# Redesigning a minibinder against a GFA family protein from *Tateyamaria*

The target is a GFA family protein from *Tateyamaria*, and the sequence shown may be one domain of it.

Target sequence: MTRYMHSPILIGCKIAGPMRSRKVTVRFWQLGRIYLLQTSQRRSAMSRSGSCICGAVKFTITEPVTETGACHCSMCRKWSGGVFMGIQVPKGGMQIEGEDNLTVYTSSEWAERAFCKTCGSSVFYRVTAPGPLNGEMHVGMGTLTDPSGIPLTGELYIDLKPDGYAFAGEGRHQMTDAEVTAMFSASPQEHP

Starting binder, 84 residues: EDERFEKFLEAVAQAIRNRDLDKLEAAVEAFRKKYGPETEASKALYRMLKFAKSKNPKGFFRFPMSFLFAPLMLLLAKLRKKKQ

The predicted pose of the binder on its target:
């Protein structure tokens, strides 16, 4: 009988390092509410960067990152291995290094999904439908180096969420499969 | 006019990006007035607006609406082509 005495997943979790250098605001804990509020607003407006697991694909989001949304549909669950937590990025709002290491899958008539060909990390969903949303991306929040301070503001296909968990908090916008289907009532397209 | 139709869809998309529910409502109502409330495009846009108003009237989240708006645009383009 062989036994596994190692846990390489636990060892590999060093990536979430202590990146919190907020000492400029914490050291003056009573200095003023206005200064703390300004610092918080600037943090919400700052650019964010990230990568796939192996680092072959790196990116910088040059637009403010202010929220994330969750999609519980079966395609998003299969693609992400859980729930897809997306960050909307407008066309031209992200610089990507190592694009040659992405594999792109045409997932629908209106969108494609990109993942690292080496490590399999799901990086972004991109709109391919013609029109004003063409080129908009939804970047996986889990690929950010620092995902802190990004509120979850909405959930799609909430009735397709596995029943073993729920996100904490209240008041998020939630949309069922039936509500999504009703928006496309003229379409013959079936939703996964 | 095709040019005006696309400018309208741009107004809807920008209202979604900017989380501006008042501008989204104005853009959708202008579309319904221009193209008639009974068209499939008007009905689909109105259902989207009604859902956005009912679920989060204080704040407008981006992810579910913009994530869904791309397939709606493809549907609308197909419906315009059929009515040519």
């Amino acid at each position: 009988m062989t036994r596994y005495m190692h846990s390489p997943i636990l060892i590999g979790c060093k990536i979430a390092g202590p990146m919190r250098s907020r000492k400029v605001t914490v050291r003056f804990w009573q200095l003023g509410r206005i200064y703390l509020l300004q610092t918080s607003q600037r943090r919400s407006a700052m650019s964010r960067s990230g990568s796939c697991i192996c680092g072959a694909v790196k990116f910088t989001i040059t637009e403010p990152v202010t929220e994330t949304g969750a999609c519980h549909c079966s395609m998003c669950r299969k693609w992400s291995g859980g729930v897809f937590m997306g960050i909307q990025v407008p066309k031209g709002g992200m610089q990507i290094e190592g694009e040659d290491n992405l594999t792109v899958y045409t997932s629908s008539e209106w969108a494609e999904r990109a993942f690292c060909k080496t490590c399999g990390s799901s990086v972004f969903y991109r709109v391919t439908a013609p029109g004003p949303l063409n080129g908009e991306m939804h970047v996986g929040m889990g690929t950010l180096t620092d995902p802190s301070g990004i509120p979850l503001t909405g959930e799609l296909y909430i009735d397709l969420k596995p029943d073993g968990y729920a996100f904490a908090g209240e008041g998020r916008h939630q949309m069922t499969d039936a509500e999504v289907t009703a928006m496309f009532s003229a379409s013959p397209q079936e939703h996964p | 006019e095709d040019e005006r139709f696309e400018k309208f869809l741009e107004a809807v998309a920008q209202a979604i990006r900017n989380r501006d529910l008042d501008k989204l409502e104005a853009a959708v109502e202008a579309f319904r007035k221009k193209y008639g409330p009974e068209t499939e495009a008007s009905k689909a846009l109105y259902r989207m607006l009604k859902f956005a108003k009912s679920k989060n009237p204080k704040g407008f989240f981006r992810f579910p609406m913009s994530f869904l708006f791309a397939p709606l645009m493809l549907l609308l383009a197909k419906l315009r082509k059929k009515k040519q």

Every structure here is a computer model, and every verdict on binding was inferred from such models; nothing was measured.

## 1. F60V and P71Y

The starting design was the first template. F60V trimmed a loop phenylalanine that had no steady contact with the target. P71Y put a large aromatic ring in helix 4 of the binder, where P71 had rested against the target's W110 and F184.

The result was a predicted loss, and the template stayed as it was. The model did not place this mutant reliably, so its new contacts cannot be read. One possible reason is that tyrosine was too bulky for the space proline had filled, though the two swaps were not separated.

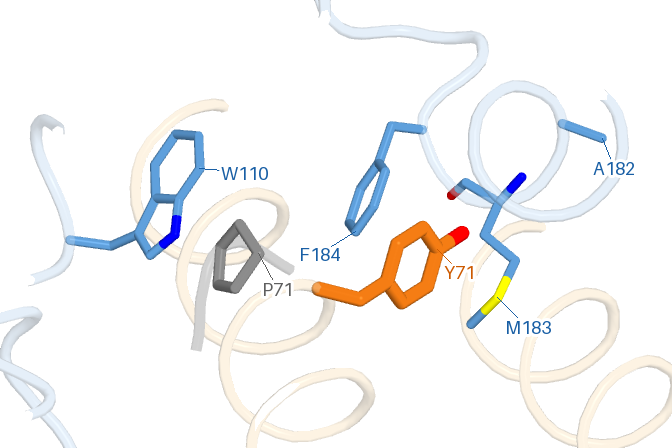
P71Y laid onto the earlier design's pose, with the old side chain in gray, the new one in orange and the target's W110, A182, M183 and F184 in blue. In every panel, a dashed line is a polar contact in that particular model; some don't hold up in repeat predictions, and the text doesn't count them.

## 2. M48I and F51M

Both swaps sat in helix 3 of the binder. M48 had packed against the target's M183, and F51 had covered M175 and E179.

Predicted affinity was essentially unchanged, so neither swap was carried forward. I48 lost its steady contact, while M51 moved over to M183. Nearby, the binder's F63 gained G154, E155 and L156 but gave up G86, and S66 lost its hydrogen bond to Q88. The gains and losses may simply have offset each other.

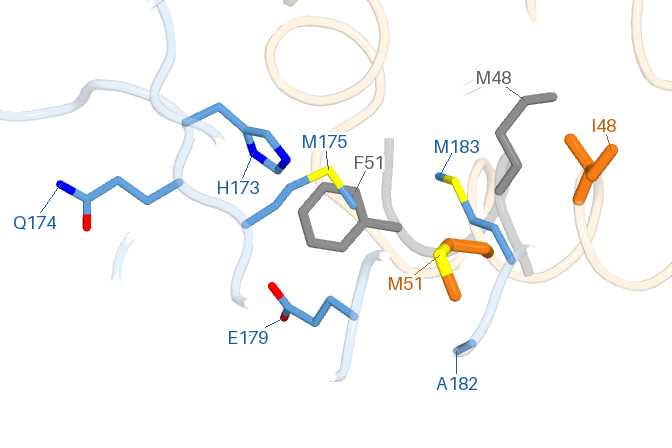
Close-up of F51M and M48I with the target's H173, Q174, M175, E179, A182 and M183.

## 3. F51V and L74M

Position 51 changed again, this time from phenylalanine to the smaller valine. In helix 4, L74M replaced a branched side chain that had packed on the target's E109 and W110.

Predicted affinity rose, and this mutant became the new template with both swaps. V51 now packed on M183, and M74 kept E109 and W110 while adding A129 and P130. K55 of the binder gained a side-chain hydrogen bond to the backbone of Q174, and S66 gained one to E136, although E10 let go of P132. Methionine's longer, more flexible chain probably explains the wider reach at 74, but the gain belongs to the pair.

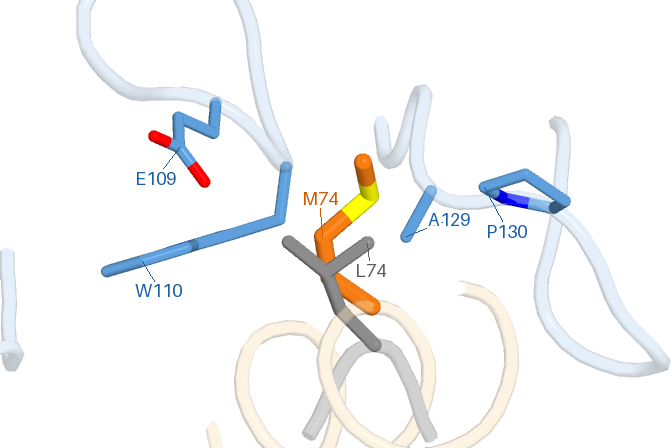
Close-up of L74M with the target's E109, W110, A129 and P130.

## 4. R62Q, M65Y and A77Y

R62, in the loop before helix 4, had made only slight contact with the target's E67 and Q88. At the start of helix 4, M65 had a hydrogen bond from its backbone to Q88. Further along that helix, A77 had touched P130.

This mutant brought a large predicted gain, and all three swaps passed into the template. Q62 now packed on T153 and H173, with a hydrogen bond from its backbone to T153. Y65 kept the backbone bond, added side-chain hydrogen bonds to Q88 and E136, and packed on Q88 and L133. Y77 covered G131 as well as P130. Tyrosine offers both a ring and a polar hydroxyl, which probably suited the mixed surface around Y65; how much each swap contributed is unknown.

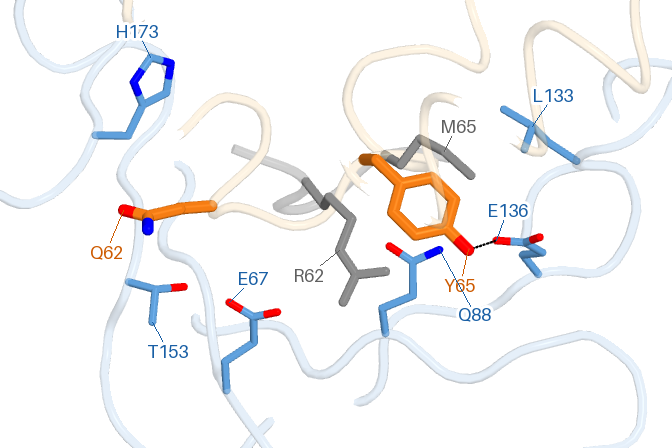
Close-up of M65Y and R62Q with the target's E67, Q88, L133, E136, T153 and H173.

## 5. V51W and Y77F

V51W put the largest side chain at a helix 3 position that had packed on the target's M183. Y77F removed only a hydroxyl from a ring resting on P130 and G131.

Predicted affinity fell, and the template was kept. W51 reached M175 as well as M183, and F77 held the same two neighbors as before. However, the binder's K55 lost its hydrogen bond to the backbone of Q174 and its packing on E179, and R47 lost A182. Tryptophan's bulk may have disturbed these neighbors.

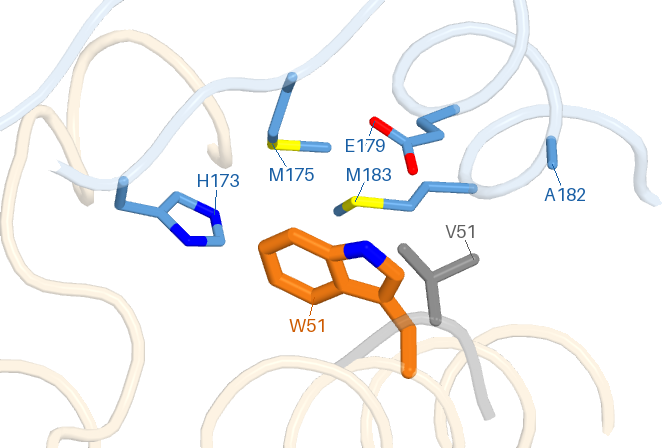
Close-up of V51W with the target's H173, M175, E179, A182 and M183.

## 6. R17E and V51I

R17, in helix 1, had formed a salt bridge with the target's E136 and a side-chain hydrogen bond to the backbone of P132. R17E reversed its charge. V51I added a little bulk beside M183.

This mutant was expected to have reduced affinity, and neither swap was kept. E17 had no steady contact, whereas I51 touched A182 as well as M183. Y65 moved toward H173 and gave up its contacts with Q88. The likeliest reason is charge: a glutamate cannot pair with E136 and should be repelled by it.

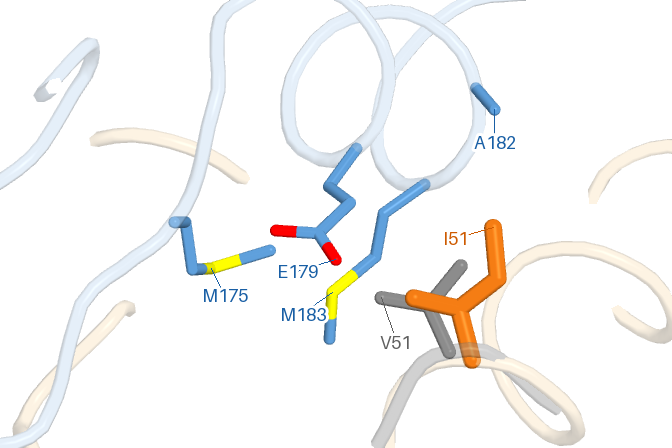
Close-up of V51I with the target's M175, E179, A182 and M183.

## 7. F67N and A70F

F67, in helix 4, had been surrounded by the target's C71, C76, F84, Y125, H138 and L156, with its backbone hydrogen-bonded to H138. F67N made that side chain small and polar. One turn along, A70F put a large ring where alanine had packed on W110 and V127.

The predicted loss was large, and the template did not change. No dependable placement emerged, so the contacts cannot say which swap did more harm. Asparagine is a poor substitute for a ring among mostly nonpolar and aromatic neighbors, which may be part of the reason.

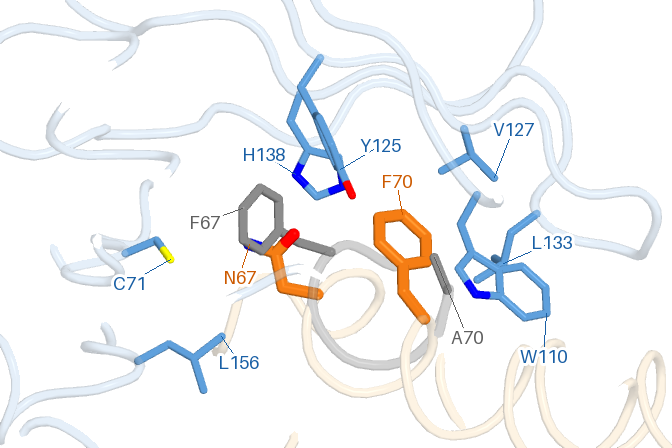
Close-up of F67N and A70F with the target's C71, W110, Y125, V127, L133, H138 and L156.

## 8. E40S, A70F and K78Q

A70F returned with different partners. E40S shortened a helix 3 residue with no steady contact, and K78Q removed the positive charge that had paired with the target's E109 near the end of helix 4.

Predicted affinity fell sharply, and the template stood. Again the model gave no trustworthy arrangement. A70F was common to this mutant and the previous one, so a ring too large for the space beside W110 and V127 is a reasonable suspicion, but losing the K78 salt bridge could also have contributed.

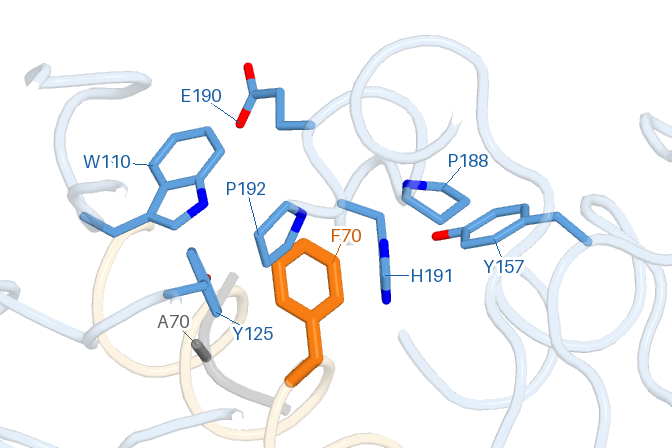
Close-up of A70F with the target's W110, Y125, Y157, P188, E190, H191 and P192.

## 9. K55E and A70R

In helix 3, K55 had formed a salt bridge with the target's E179, hydrogen-bonded through its side chain to the backbone of Q174, and packed on M175. K55E reversed that charge. A70R put a long, charged side chain against W110 and V127.

This mutant was expected to bind far more weakly, and the template was retained. Its pose was too uncertain to interpret. At 55, the new glutamate would face E179 with like charge, a plausible cause that cannot be separated from the change at 70.

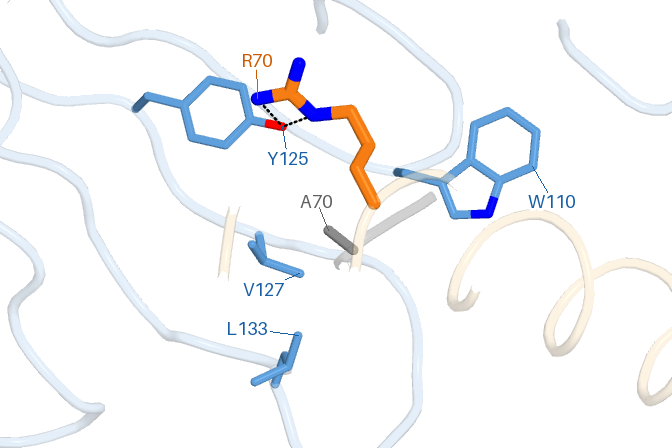
Close-up of A70R with the target's W110, Y125, V127 and L133.

## 10. A13V and F67Y

A13V slightly enlarged a helix 1 residue packed on the target's P132. F67Y kept the ring at 67 and added a hydroxyl.

Predicted affinity neither rose nor fell appreciably, so the template stayed. V13 added L133. Y67 kept Y125, H138 and L156 but lost C71, C76, F84 and its backbone hydrogen bond. Keeping an aromatic ring may have preserved enough of the packing to offset those losses.

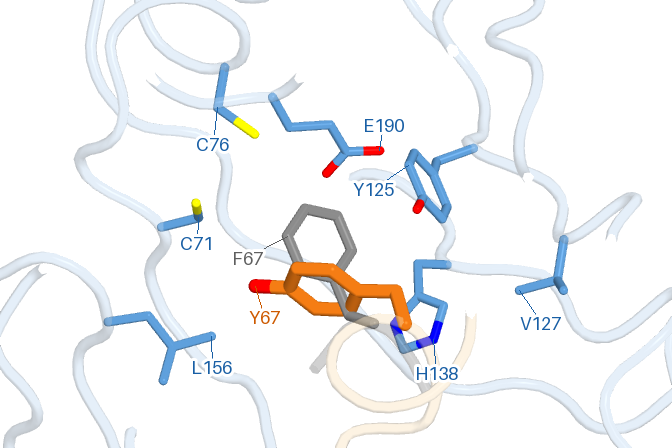
Close-up of F67Y with the target's C71, C76, Y125, V127, H138, L156 and E190.

## 11. F63D and P71A

F63, in the loop before helix 4, had packed on the target's G154 and L156. F63D replaced its ring with a short, charged side chain. P71A cut back the proline beside W110 and F184.

A large predicted loss followed, and neither swap was adopted. The mutant had no reliable pose. Aspartate cannot replace phenylalanine's nonpolar packing on L156, which may explain part of the drop.

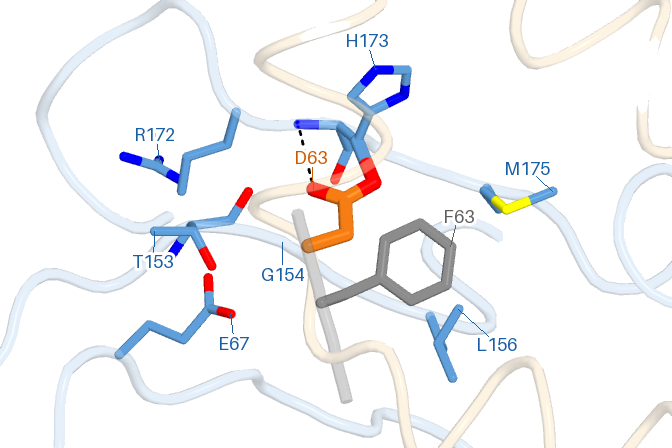
Close-up of F63D with the target's E67, T153, G154, L156, R172, H173 and M175.

## 12. R47M and M73E

R47, in helix 3, had packed on the target's A182 and hydrogen-bonded through its side chain to the backbone of S185. R47M removed its charge. In helix 4, M73E added a charge where methionine had packed on P132 and L133.

Predicted affinity dropped steeply, and the template was unchanged. M47 kept only a faint touch on A182 and S185. E73, by contrast, gained contacts from A129 to L133 and side-chain hydrogen bonds to the backbones of L133 and N134. Those additions do not explain the loss; the weakened hold at 47 might, since methionine cannot replace arginine's polar bonding.

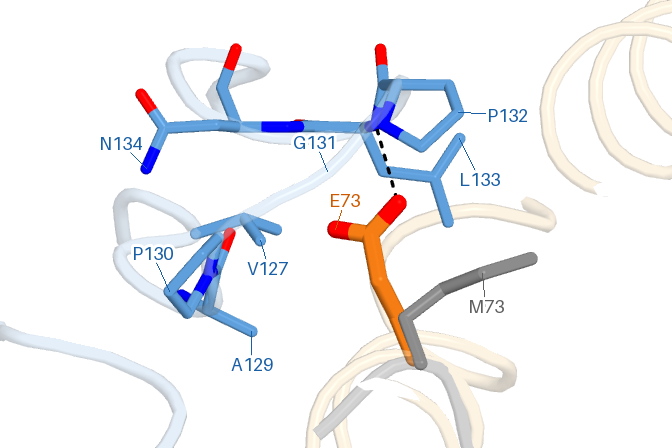
Close-up of M73E with the target's V127, A129, P130, G131, P132, L133 and N134.

## 13. E6F and R17E

E6F placed a ring in helix 1, where glutamate had only grazed the target's G131. R17E came back with this new partner, again reversing the charge that had paired with E136.

The outcome was a predicted loss, and the template carried on unaltered. F6 packed on P130 and G131, but E17 had no steady contact. As before, a negative charge facing E136 is the likely problem, and the extra packing from F6 did not make up for it.

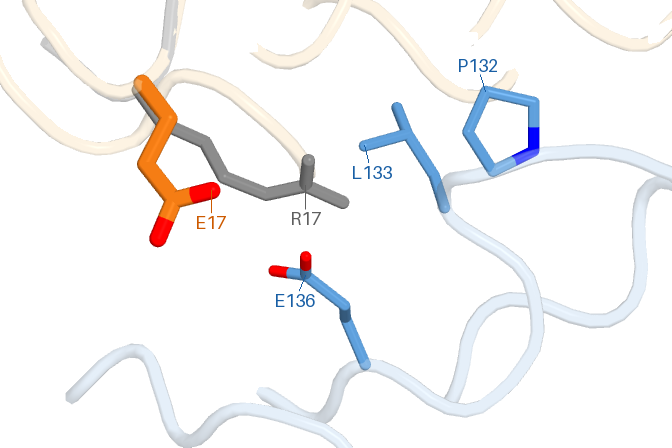
Close-up of R17E with the target's P132, L133 and E136.

## 14. V51A, P71A and L79Y

V51A and P71A both shrank side chains, the first beside the target's M183 and the second beside W110 and F184. L79Y enlarged a helix 4 residue that had no steady contact.

Predicted affinity decreased, and none of the three was kept. A51 still met M183, A71 kept W110 but lost F184, and Y79 found no steady partner. Less nonpolar surface at 51 and 71 is a likely cause, with the share of each unresolved.

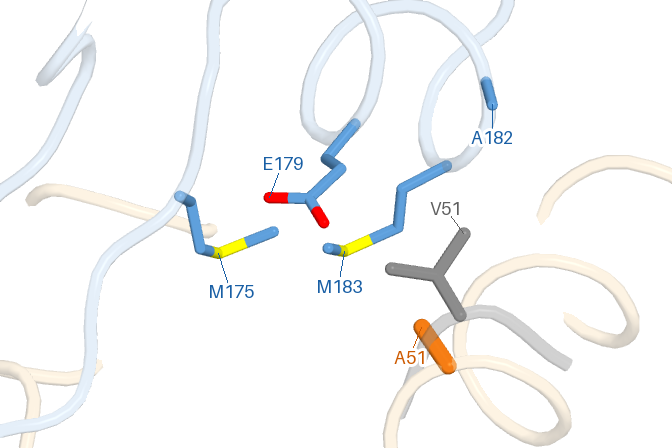
Close-up of V51A with the target's M175, E179, A182 and M183.

## 15. V51M, F67D and L79Y

V51M lengthened the side chain beside the target's M183. F67D put a negative charge where the phenylalanine had been enclosed, and L79Y appeared again.

The mutant was expected to reduce affinity greatly, and the template held. M51 gained M175 and E179, and Y79 still made no steady contact. D67 retained only Y125, through packing and a hydrogen bond. A charged side chain is poorly suited to those mostly nonpolar and aromatic surroundings, which probably outweighed the added contacts at 51.

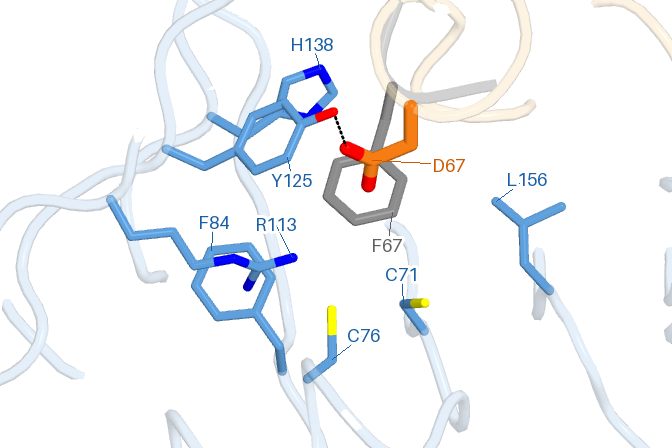
Close-up of F67D with the target's C71, C76, F84, R113, Y125, H138 and L156.

## 16. L9M and P64N

L9, in helix 1, had packed on the target's P132, and L9M exchanged it for another nonpolar side chain. P64N put a polar side chain in the loop before helix 4, where proline had packed on H138.

This pair gave a predicted gain, and both swaps entered the template. M9 still packed on P132. N64 kept its packing on H138 and added a hydrogen bond to it, while F63 gained E67. Two other hydrogen bonds disappeared, from Q62's backbone to T153 and from S66 to E136. Asparagine's ability to hydrogen-bond with H138 is the likeliest benefit, though L9M was never tested apart from it.

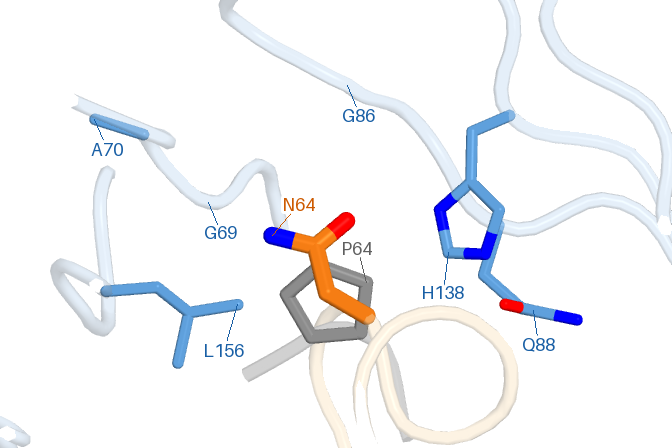
Close-up of P64N with the target's G69, A70, G86, Q88, H138 and L156.

## 17. K43R and F67I

K43R kept the positive charge at a helix 3 position with no steady contact. F67I kept position 67 nonpolar but removed the ring.

Predicted affinity fell, and the template remained in place. R43 still touched nothing steadily. I67 kept Y125 and H138 but lost C71, C76, F84 and L156, and the binder's Y65 lost its packing on Q88 and L133. Isoleucine probably could not fill the space that phenylalanine's ring had occupied.

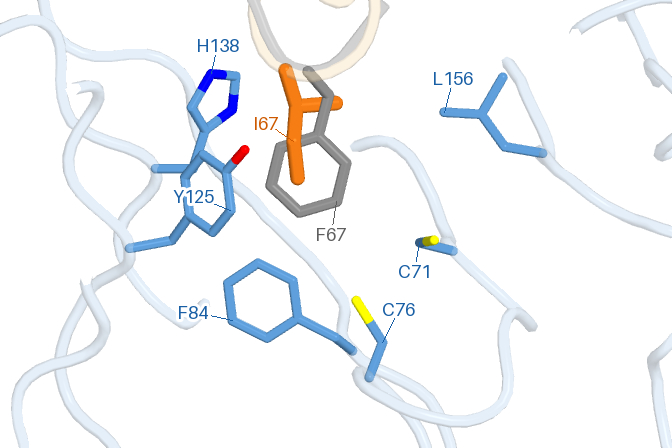
Close-up of F67I with the target's C71, C76, F84, Y125, H138 and L156.

## The final design

The best design overall was the mutant with L9M and P64N, which also carried F51V, L74M, R62Q, M65Y and A77Y. Its predicted affinity was far above that of the starting design.

Final binder sequence: EDERFEKFMEAVAQAIRNRDLDKLEAAVEAFRKKYGPETEASKALYRMLKVAKSKNPKGFFQFNYSFLFAPLMMLLYKLRKKKQ

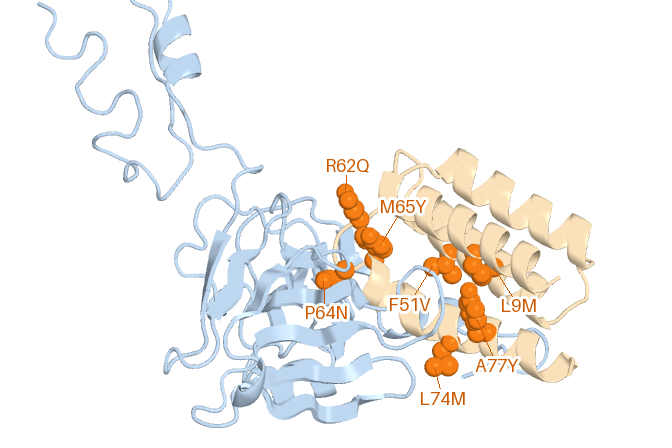
The whole final complex, with the target in pale blue, the binder in pale orange and the side chains that differ from the start as orange spheres.

## What this target wants from a binder

The predictions favor an aromatic side chain at binder position 67, facing the target's C71, C76, F84, Y125, H138 and L156. Phenylalanine served best, tyrosine was tolerated, and isoleucine, asparagine and aspartate all accompanied losses. Beside W110 and V127, position 70 appears to need something small: every mutant with phenylalanine or arginine there fell far behind, though always with other swaps present. Proline at 71 also looks worth keeping, since neither tyrosine nor alanine came with a gain.

Charge should complement the target's acidic residues. R17 faces E136, K55 faces E179 and K78 faces E109. Reversing R17 accompanied a loss both times; the evidence for K55 and K78 is thinner, resting on one mixed mutant each. R47 also seems worth preserving for its polar contacts near S185.

At position 51, valine beside M183 is the safest choice. Alanine, isoleucine, methionine and tryptophan all came with losses when they replaced it, even where they added contacts. Around the rim, the predictions favor side chains that combine packing with hydrogen bonding, such as Y65 near Q88 and E136 and N64 at H138, along with M74 and Y77 along the stretch from E109 to G131. These arrived in groups, so their separate worth is unsettled.

The main things to avoid are acidic residues facing E136 or E179, polar or charged replacements for F67, and bulk at 70. Contact number alone is a poor guide, as several mutants gained contacts and still lost predicted affinity.